# A nanobody against a universal stress protein

A glutamate stands on a helix of our target, within reach of the hydroxyl groups of a nanobody's CDR2. The target is a universal stress protein from Halobacteriales, and the site runs from that helix onto the neighboring strands. Every structure and outcome here is a computer prediction, not a laboratory measurement.

Here is the target: MNNRVLVPVDGSENAWKAFEFAINEHNDDTLVVLYVVNPLEGEYELTGAKKRAKKRSKQIEQEVHDRVAEHNNSVDLQYVTREGRPQEEILAYIDESNIDQVVIGTRGLSGIKRILMGSVTETIVRKASVPVNVI

And here is the starting nanobody: QVQLQESGGGLVQAGGSLRLSCAASGSIIGVEQITWYRQAPGKQREWVATMNRDGDETYASSVEGRFTLSRDNAKNTVYLQMNSLKPEDTAVYYCNLNTLTPMYWGQGTQVTVSS

Here is the predicted structure of the unmutated complex.
């Protein structure tokens, strides 16, 4: 069965590690890569801010495709953008888009038995209606 | 269920232009993205360009500035205008339509660029 696997990205190293994992482990599935533009973290109300957000999204999409090409170009890929608070938009996307599971990044275990999980990832783990694999 | 048919390929000299069409059997309004890929003999499938739901366009660096996406929602058709063609653009070009579920692929159209 061709599962739909949601992979939220924000351009961070941890998000890219999760994406690389999904490419390798879900190569027969559809990867839905979701980038959420968060207007509250920038000067969204300015025309220049909106243009910069679109430029960032294009850069992220190019990086997504570059990474797929480096591994195996057979994985089915959708690149999707939404605007809003990341945790809210990710949870909404899960519920409306037939997502079967989520692969999402967090800070890795640093050799000490402490795990630092970003607030977005923690919210998704707690509230998602589907399995979540934290990388 | 949507069927896609690419057309517009052919043989062209380097520096020339072609316009590819991808006709859908159903509405393309509201789809998440429309993507062109290409595959040359013996190579992996290569992403070419994407148009998202808002109409924003993203291109692979190898074609940026030379290729342009457009669409006609009334005809349920997506276009890829290819200018300044090079021999390395020789490939079978595939149209891909991404809905929330599922993805749809066309059968491909051959583009051959002679030097």
């Amino acid at each position: 069965m061709n599962n739909r696997v949601l992979v939220p990205v924000d351009g961070s190293e941890n998000a890219w590690k999760a994406f690389e994992f999904a490419i390798n482990e879900h190569n027969d599935d559809t990867l839905v890569v979701l980038y959420v533009v968060n207007p509250l973290e920038g000067e969204y109300e300015l025309t220049g801010a909106k243009k910069r957000a679109k430029k960032r999204s294009k850069q992220i999409e190019q990086e997504v495709h570059d990474r797929v090409a480096e591994h195996n170009n057979s994985v089915d890929l959708q690149y999707v953008t939404r605007e809003g608070r990341p945790q809210e938009e990710i949870l909404a996307y899960i519920d409306e888009s037939n997502i079967d599971q989520v692969v999402i990044g967090t800070r890795g275990l640093s050799g000490i038995k402490r795990i630092l999980m970003g607030s977005v990832t923690e919210t998704i783990v707690r509230k998602a209606s589907v399995p979540v694999n934290v990388i | 269920q949507v069927q896609l048919q690419e057309s517009g390929g052919g043989l062209v000299q380097a520096g020339g232009s072609l316009r590819l069409s991808c006709a859908a059997s159903g509405s393309i309004i509201g789809v998440e993205q429309i993507t062109w890929y290409r595959q040359a003999p013996g190579k992996q499938r290569e992403w070419v360009a994407t148009m998202n739901r808002d109409g924003d366009e993203t291109y692979a660096s190898s074609v940026e500035g030379r290729f342009t996406l457009s669409r006609d929602n009334a005809k349920n058709t997506v276009y890829l205008q290819m200018n300044s063609l090079k021999p390395e653009d020789t490939a079978v070009y595939y149209c891909n339509l991404n809905t929330l579920t599922p993805m749809y692929w066309g059968q491909g159209t051959q583009v051959t660029v002679s030097s």

Numbering is sequential along each chain, with no antibody scheme. Our glutamate is target E61, on the same helix as K54, K58, Q62 and H65, while target Q78, Y79 and R82 lie along a strand. Each trial makes one mutation in the baseline, the best nanobody so far.

## CDR3 and CDR1 along the strand

We begin with N98A in CDR3, where the asparagine rests against target Q78. Predicted affinity rises. Alanine keeps that contact, and binder T101 trades its packing on target R4 for a backbone hydrogen bond to it. Perhaps a smaller side chain lets the loop settle more comfortably. N98A joins the baseline.

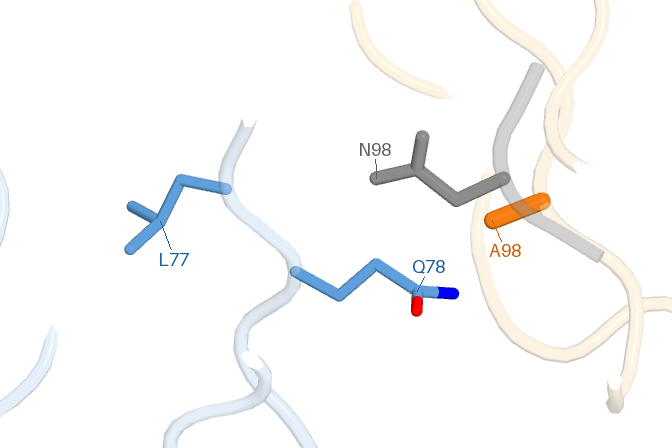
N98A beside target L77 and Q78, with the old side chain gray, the new one orange and target residues blue. These views use one predicted model apiece and draw its polar contacts as dashes; a bond that most other predictions lack is treated as absent in the text.

Trial 2, A98Y, puts an aromatic ring where that alanine meets target Q78. The mutation is predicted to be severely damaging. No reliable binding pose emerges, so we have no contacts to read, but the likely trouble is too little room for tyrosine. Alanine stays.

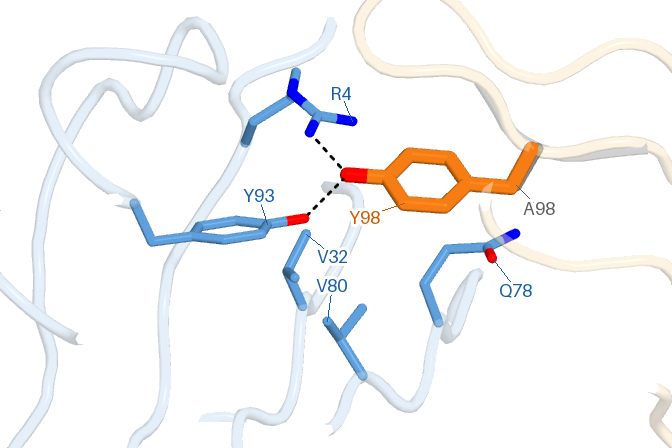
A98Y with target R4, V32, Q78, V80 and Y93.

Farther along CDR3, M103 also leans on target Q78, and trial 3 is M103L. This design ranks worse. Leucine still touches Q78 and adds target D76, so lost contact is not the explanation. Its branched shape may fit less well than flexible methionine, which we keep.

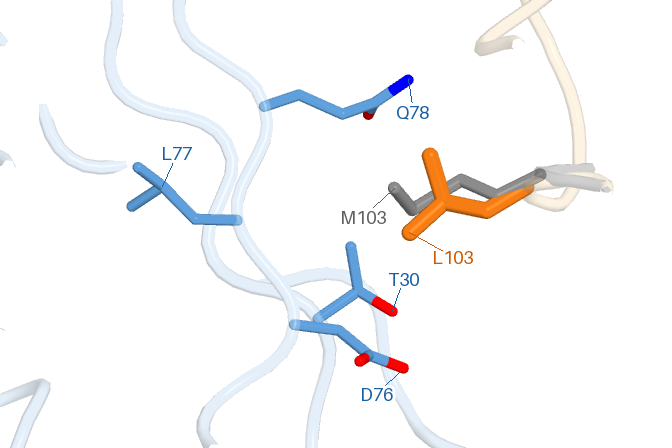
M103L with target T30, D76, L77 and Q78.

Now to CDR1 and Q33L. The glutamine touches target Q78 and hydrogen-bonds to the backbone of target Y79. Predicted affinity falls sharply. Leucine lies against Q78, Y79 and V80, but it cannot make the hydrogen bond. An exposed strand backbone offers polar groups, and covering them without supplying a partner is probably costly. Q33 remains.

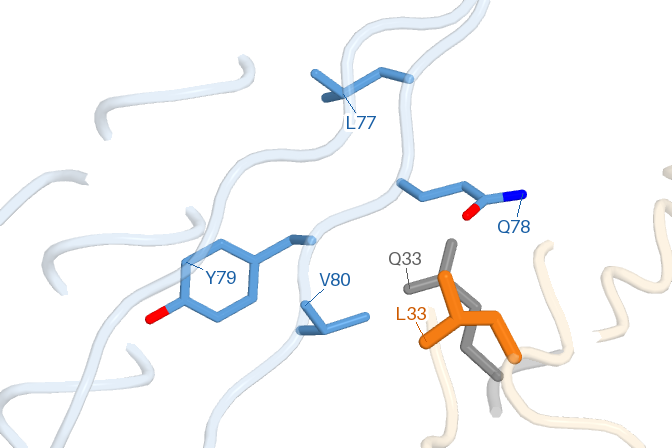
Q33L against target L77, Q78, Y79 and V80.

## CDR2, from the helix to R82

Binder T58 sits against target K58 and E61 and hydrogen-bonds to the glutamate. Trial 5 makes it tryptophan, T58W, and the design ranks far worse. The model cannot place this nanobody with confidence. Presumably the large ring crowds the helix, and the hydroxyl that served E61 is gone too. We keep threonine.

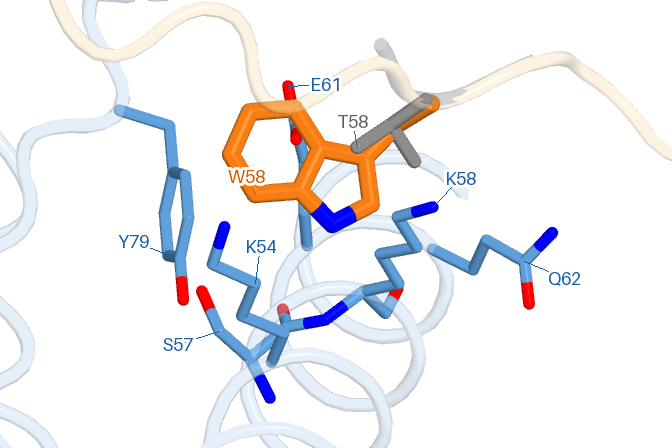
T58W laid onto the earlier design's pose, with target K54, S57, K58, E61, Q62 and Y79.

Trial 6 is R53K, at a spot where the binder's arginine lies close to another positive charge, target R82. The swap is predicted to boost binding. Lysine is just as positive and still near R82, so the contacts do not explain the gain. The baseline now carries N98A+R53K.

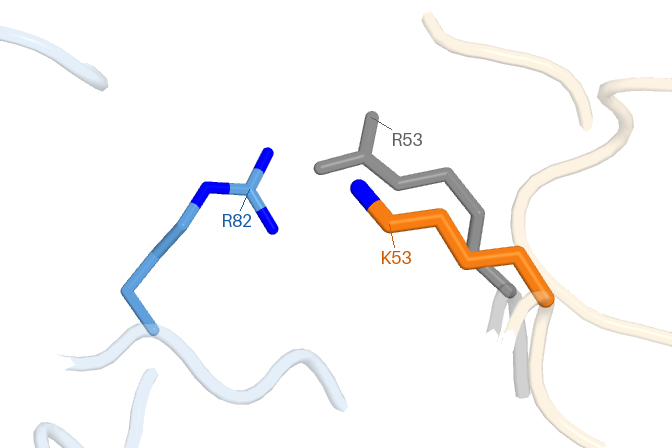
R53K near target R82.

Next comes Y59F, which removes the hydroxyl from a tyrosine whose backbone hydrogen-bonds to target Q62. Predicted affinity holds about steady. The backbone bond survives, as we might expect when the side chain takes no part in it. Elsewhere, binder R45 gains a bond to the backbone of target S74, and binder Q33 slips off target Q78. The baseline is unchanged.

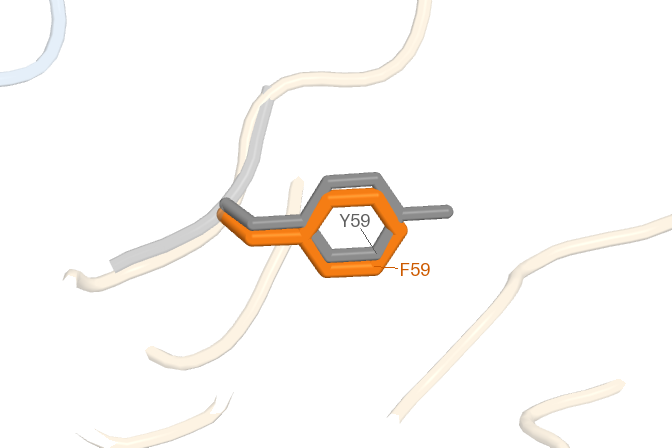
Y59F, with no target residue close enough to be drawn.

With T58S, trial 8 returns to the threonine that touches target K58 and bonds to E61. It is predicted to be tolerated, with no real gain. Serine keeps the bond but loses the packing. Other contacts reshuffle: binder E64 forms a salt bridge with target K58, for example, while binder W47 and T50 lose their hydrogen bonds to target H65 and E61. Set beside tryptophan, this suggests that a small hydroxyl side chain suits the position. T58 stays.

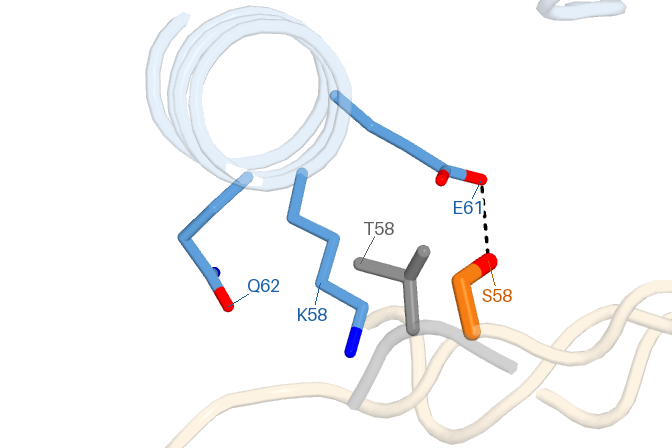
T58S with target K58, E61 and Q62.

## CDR3 near Q78 and R4

Trial 9, A98N, replaces the alanine on target Q78 with the original asparagine, now in a binder carrying K53. Predicted affinity falls. Asparagine touches Q78 and even hydrogen-bonds to it, but the backbone of binder T99 loses its own bond to Q78, and binder Q33 shifts from Q78 to Y79. A side-chain bond may be poor compensation for a backbone one. Alanine, the smallest residue tried here, is retained.

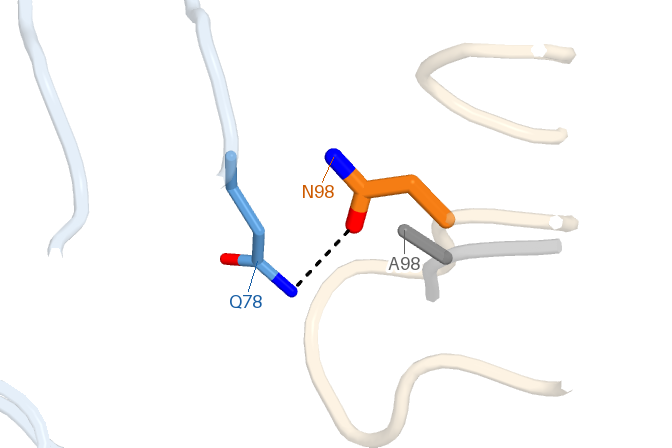
A98N beside target Q78.

Trial 10 is T101H. The threonine bonds through its backbone to target R4 and touches the target's own N98, a loop residue. The two designs rank about level. Histidine preserves those contacts and also reaches target S97, which suggests spare room that brings little reward when filled. We stay with threonine.

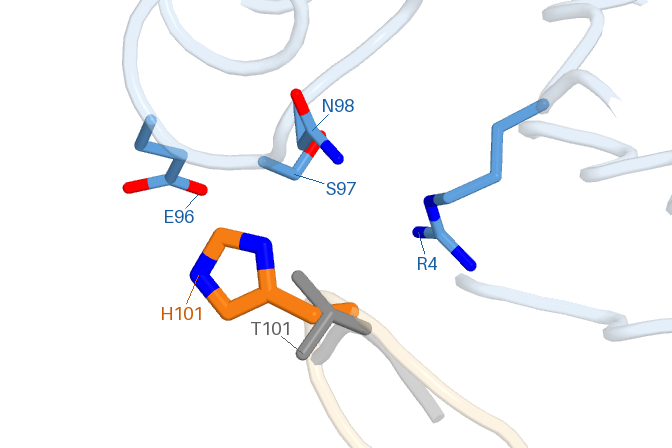
T101H with target R4, E96, S97 and N98.

## The charged residues E61 and R82

Back in CDR2, T50 hydrogen-bonds to target E61, and trial 11 removes its methyl group with T50S. The mutation is predicted to be advantageous. Serine keeps the bond, and binder Q33 now bonds to E61 as well, while moving its packing from target Q78 to Y79. Losing the methyl may give the glutamine room to reach the carboxylate. Our baseline becomes N98A+R53K+T50S.

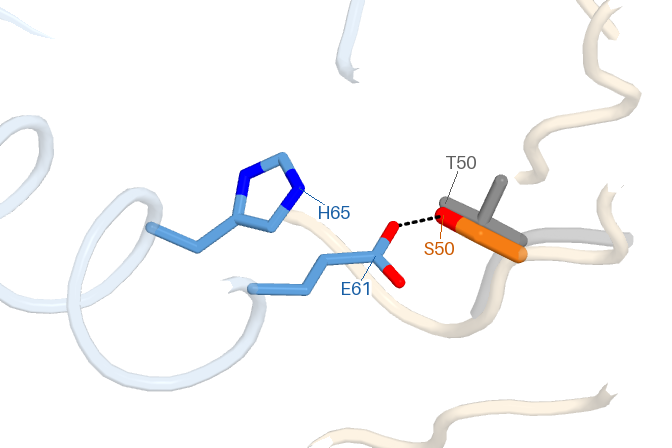
T50S with target E61 and H65.

In CDR1, E32 forms a salt bridge with target R82. Trial 12 reverses its charge with E32R, which is predicted to diminish binding greatly. No dependable pose is found. The natural inference is that attraction has become repulsion, with binder K53 already adding positive charge nearby. Glutamate stays.

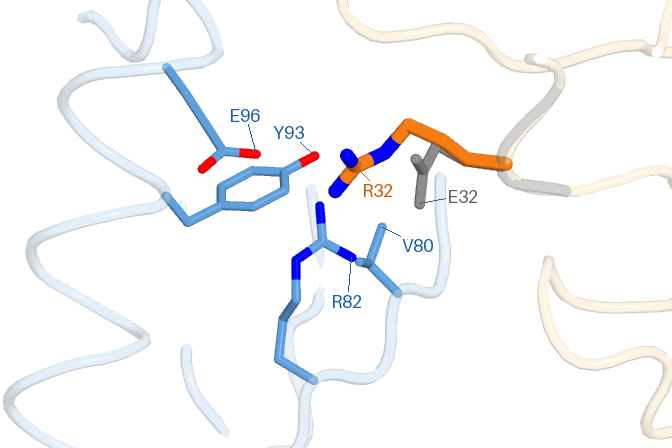
E32R laid onto the earlier design's pose, with target V80, R82, Y93 and E96.

## The base of CDR3 and the edges of CDR2

Trial 13, N96F, changes a CDR3 residue that has no consistent contact with the target. Predicted affinity falls steeply. Phenylalanine only grazes target L77, while binder M103 leaves target L77 and Q78 for T30. The ring seems to displace a useful neighbor and offer little in return. We keep N96.

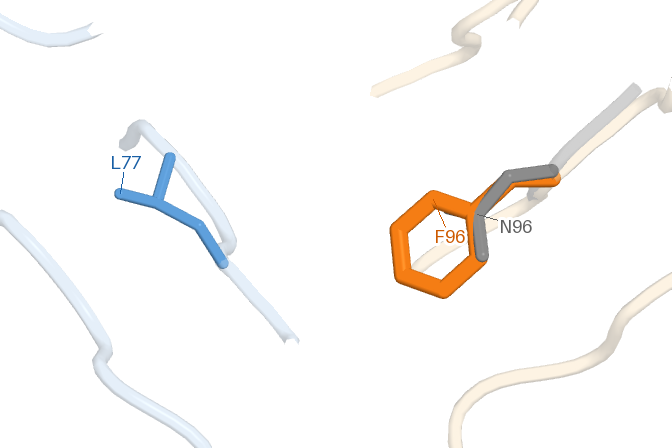
N96F near target L77.

Y59S, in trial 14, removes the whole ring from the residue whose backbone bonds to target Q62. The design ranks about the same as the baseline. Serine makes the same bond, so the ring apparently contributes little to this interface. The mutation is not carried forward.

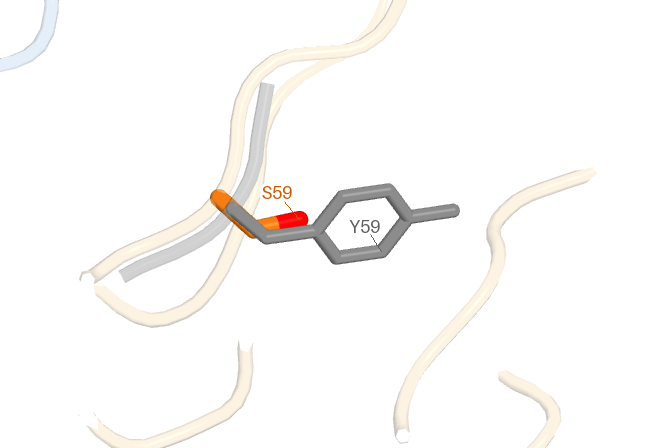
Y59S, with no target residue near enough to appear.

Trial 15 enlarges that tyrosine with Y59W, again at the backbone link to target Q62. Predicted affinity is essentially unchanged. The link persists, and binder L100 picks up target E96 and S97, while binder Q33 and M103 lose packing on target Y79 and L77. Phenylalanine, serine and tryptophan all fit the idea that the backbone does the work here. Tyrosine remains.

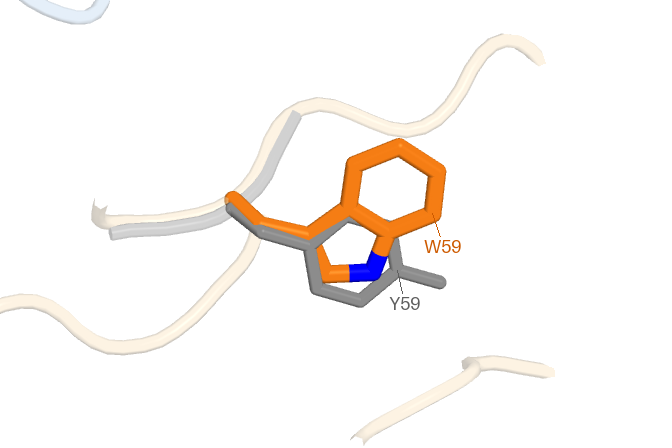
Y59W, shown without target residues because none lies close enough.

Trial 16 is K53I, replacing the lysine near target R82 with an uncharged side chain. It is predicted to be tolerated, without improvement. Isoleucine makes no lasting target contact. Binder M103 gains target D76, while binder T101 loses target S97 and N98. Removing the like charge brings no net benefit, so repulsion alone is a poor account of this position. Lysine stays.

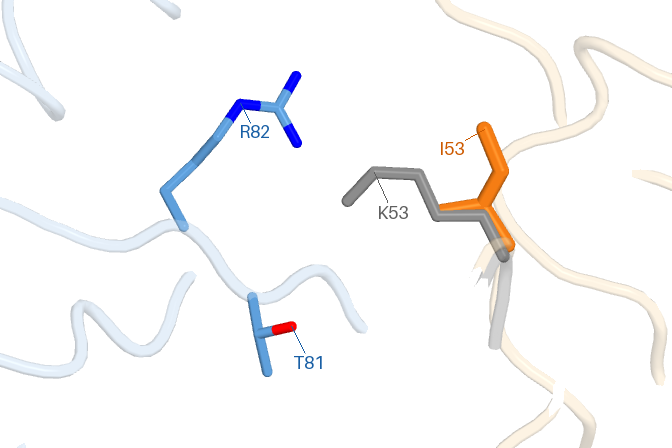
K53I with target T81 and R82.

## The whole interface

The best design carries T50S+R53K+N98A. It ranks far better than the start, and its predicted interface is moderately confident.

Here is its sequence: QVQLQESGGGLVQAGGSLRLSCAASGSIIGVEQITWYRQAPGKQREWVASMNKDGDETYASSVEGRFTLSRDNAKNTVYLQMNSLKPEDTAVYYCNLATLTPMYWGQGTQVTVSS

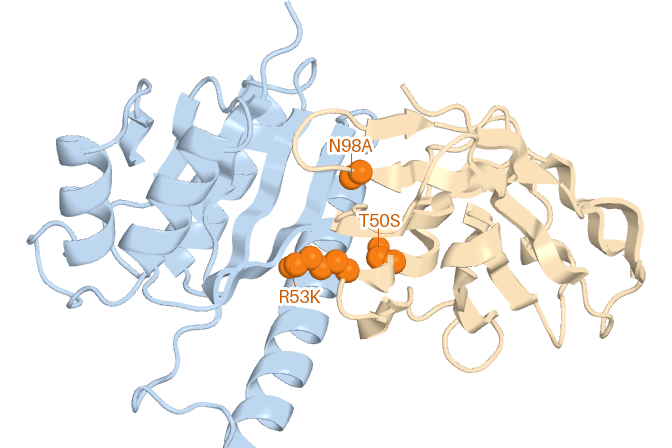
The final complex, with the target pale blue, the binder pale orange and the side chains that differ from the start as orange spheres.

So what does this target want? At the helix, the predictions favor small hydroxyl side chains facing target E61: serine at binder position 50, and threonine or serine at 58. Binder W47 on target Q62 and H65, D56 paired with target K54, and R45 paired with target D76 complete the modelled interface in this region, though no trial tests them.

Along the strand, the predictions favor glutamine at binder position 33, bonding to target E61 and the Y79 backbone, and glutamate at 32, opposite target R82. Against target Q78, they prefer alanine at binder position 98 and methionine at 103. At 53, lysine ranks above arginine and about level with isoleucine. Binder positions 59 and 101 bond through their backbones and accept the side chains tried.

What the predictions disfavor most is aromatic bulk at binder positions 58, 96 and 98, a positive charge at 32, and a hydrophobic replacement for the glutamine at 33. They favor compact side chains that leave the polar partnerships intact.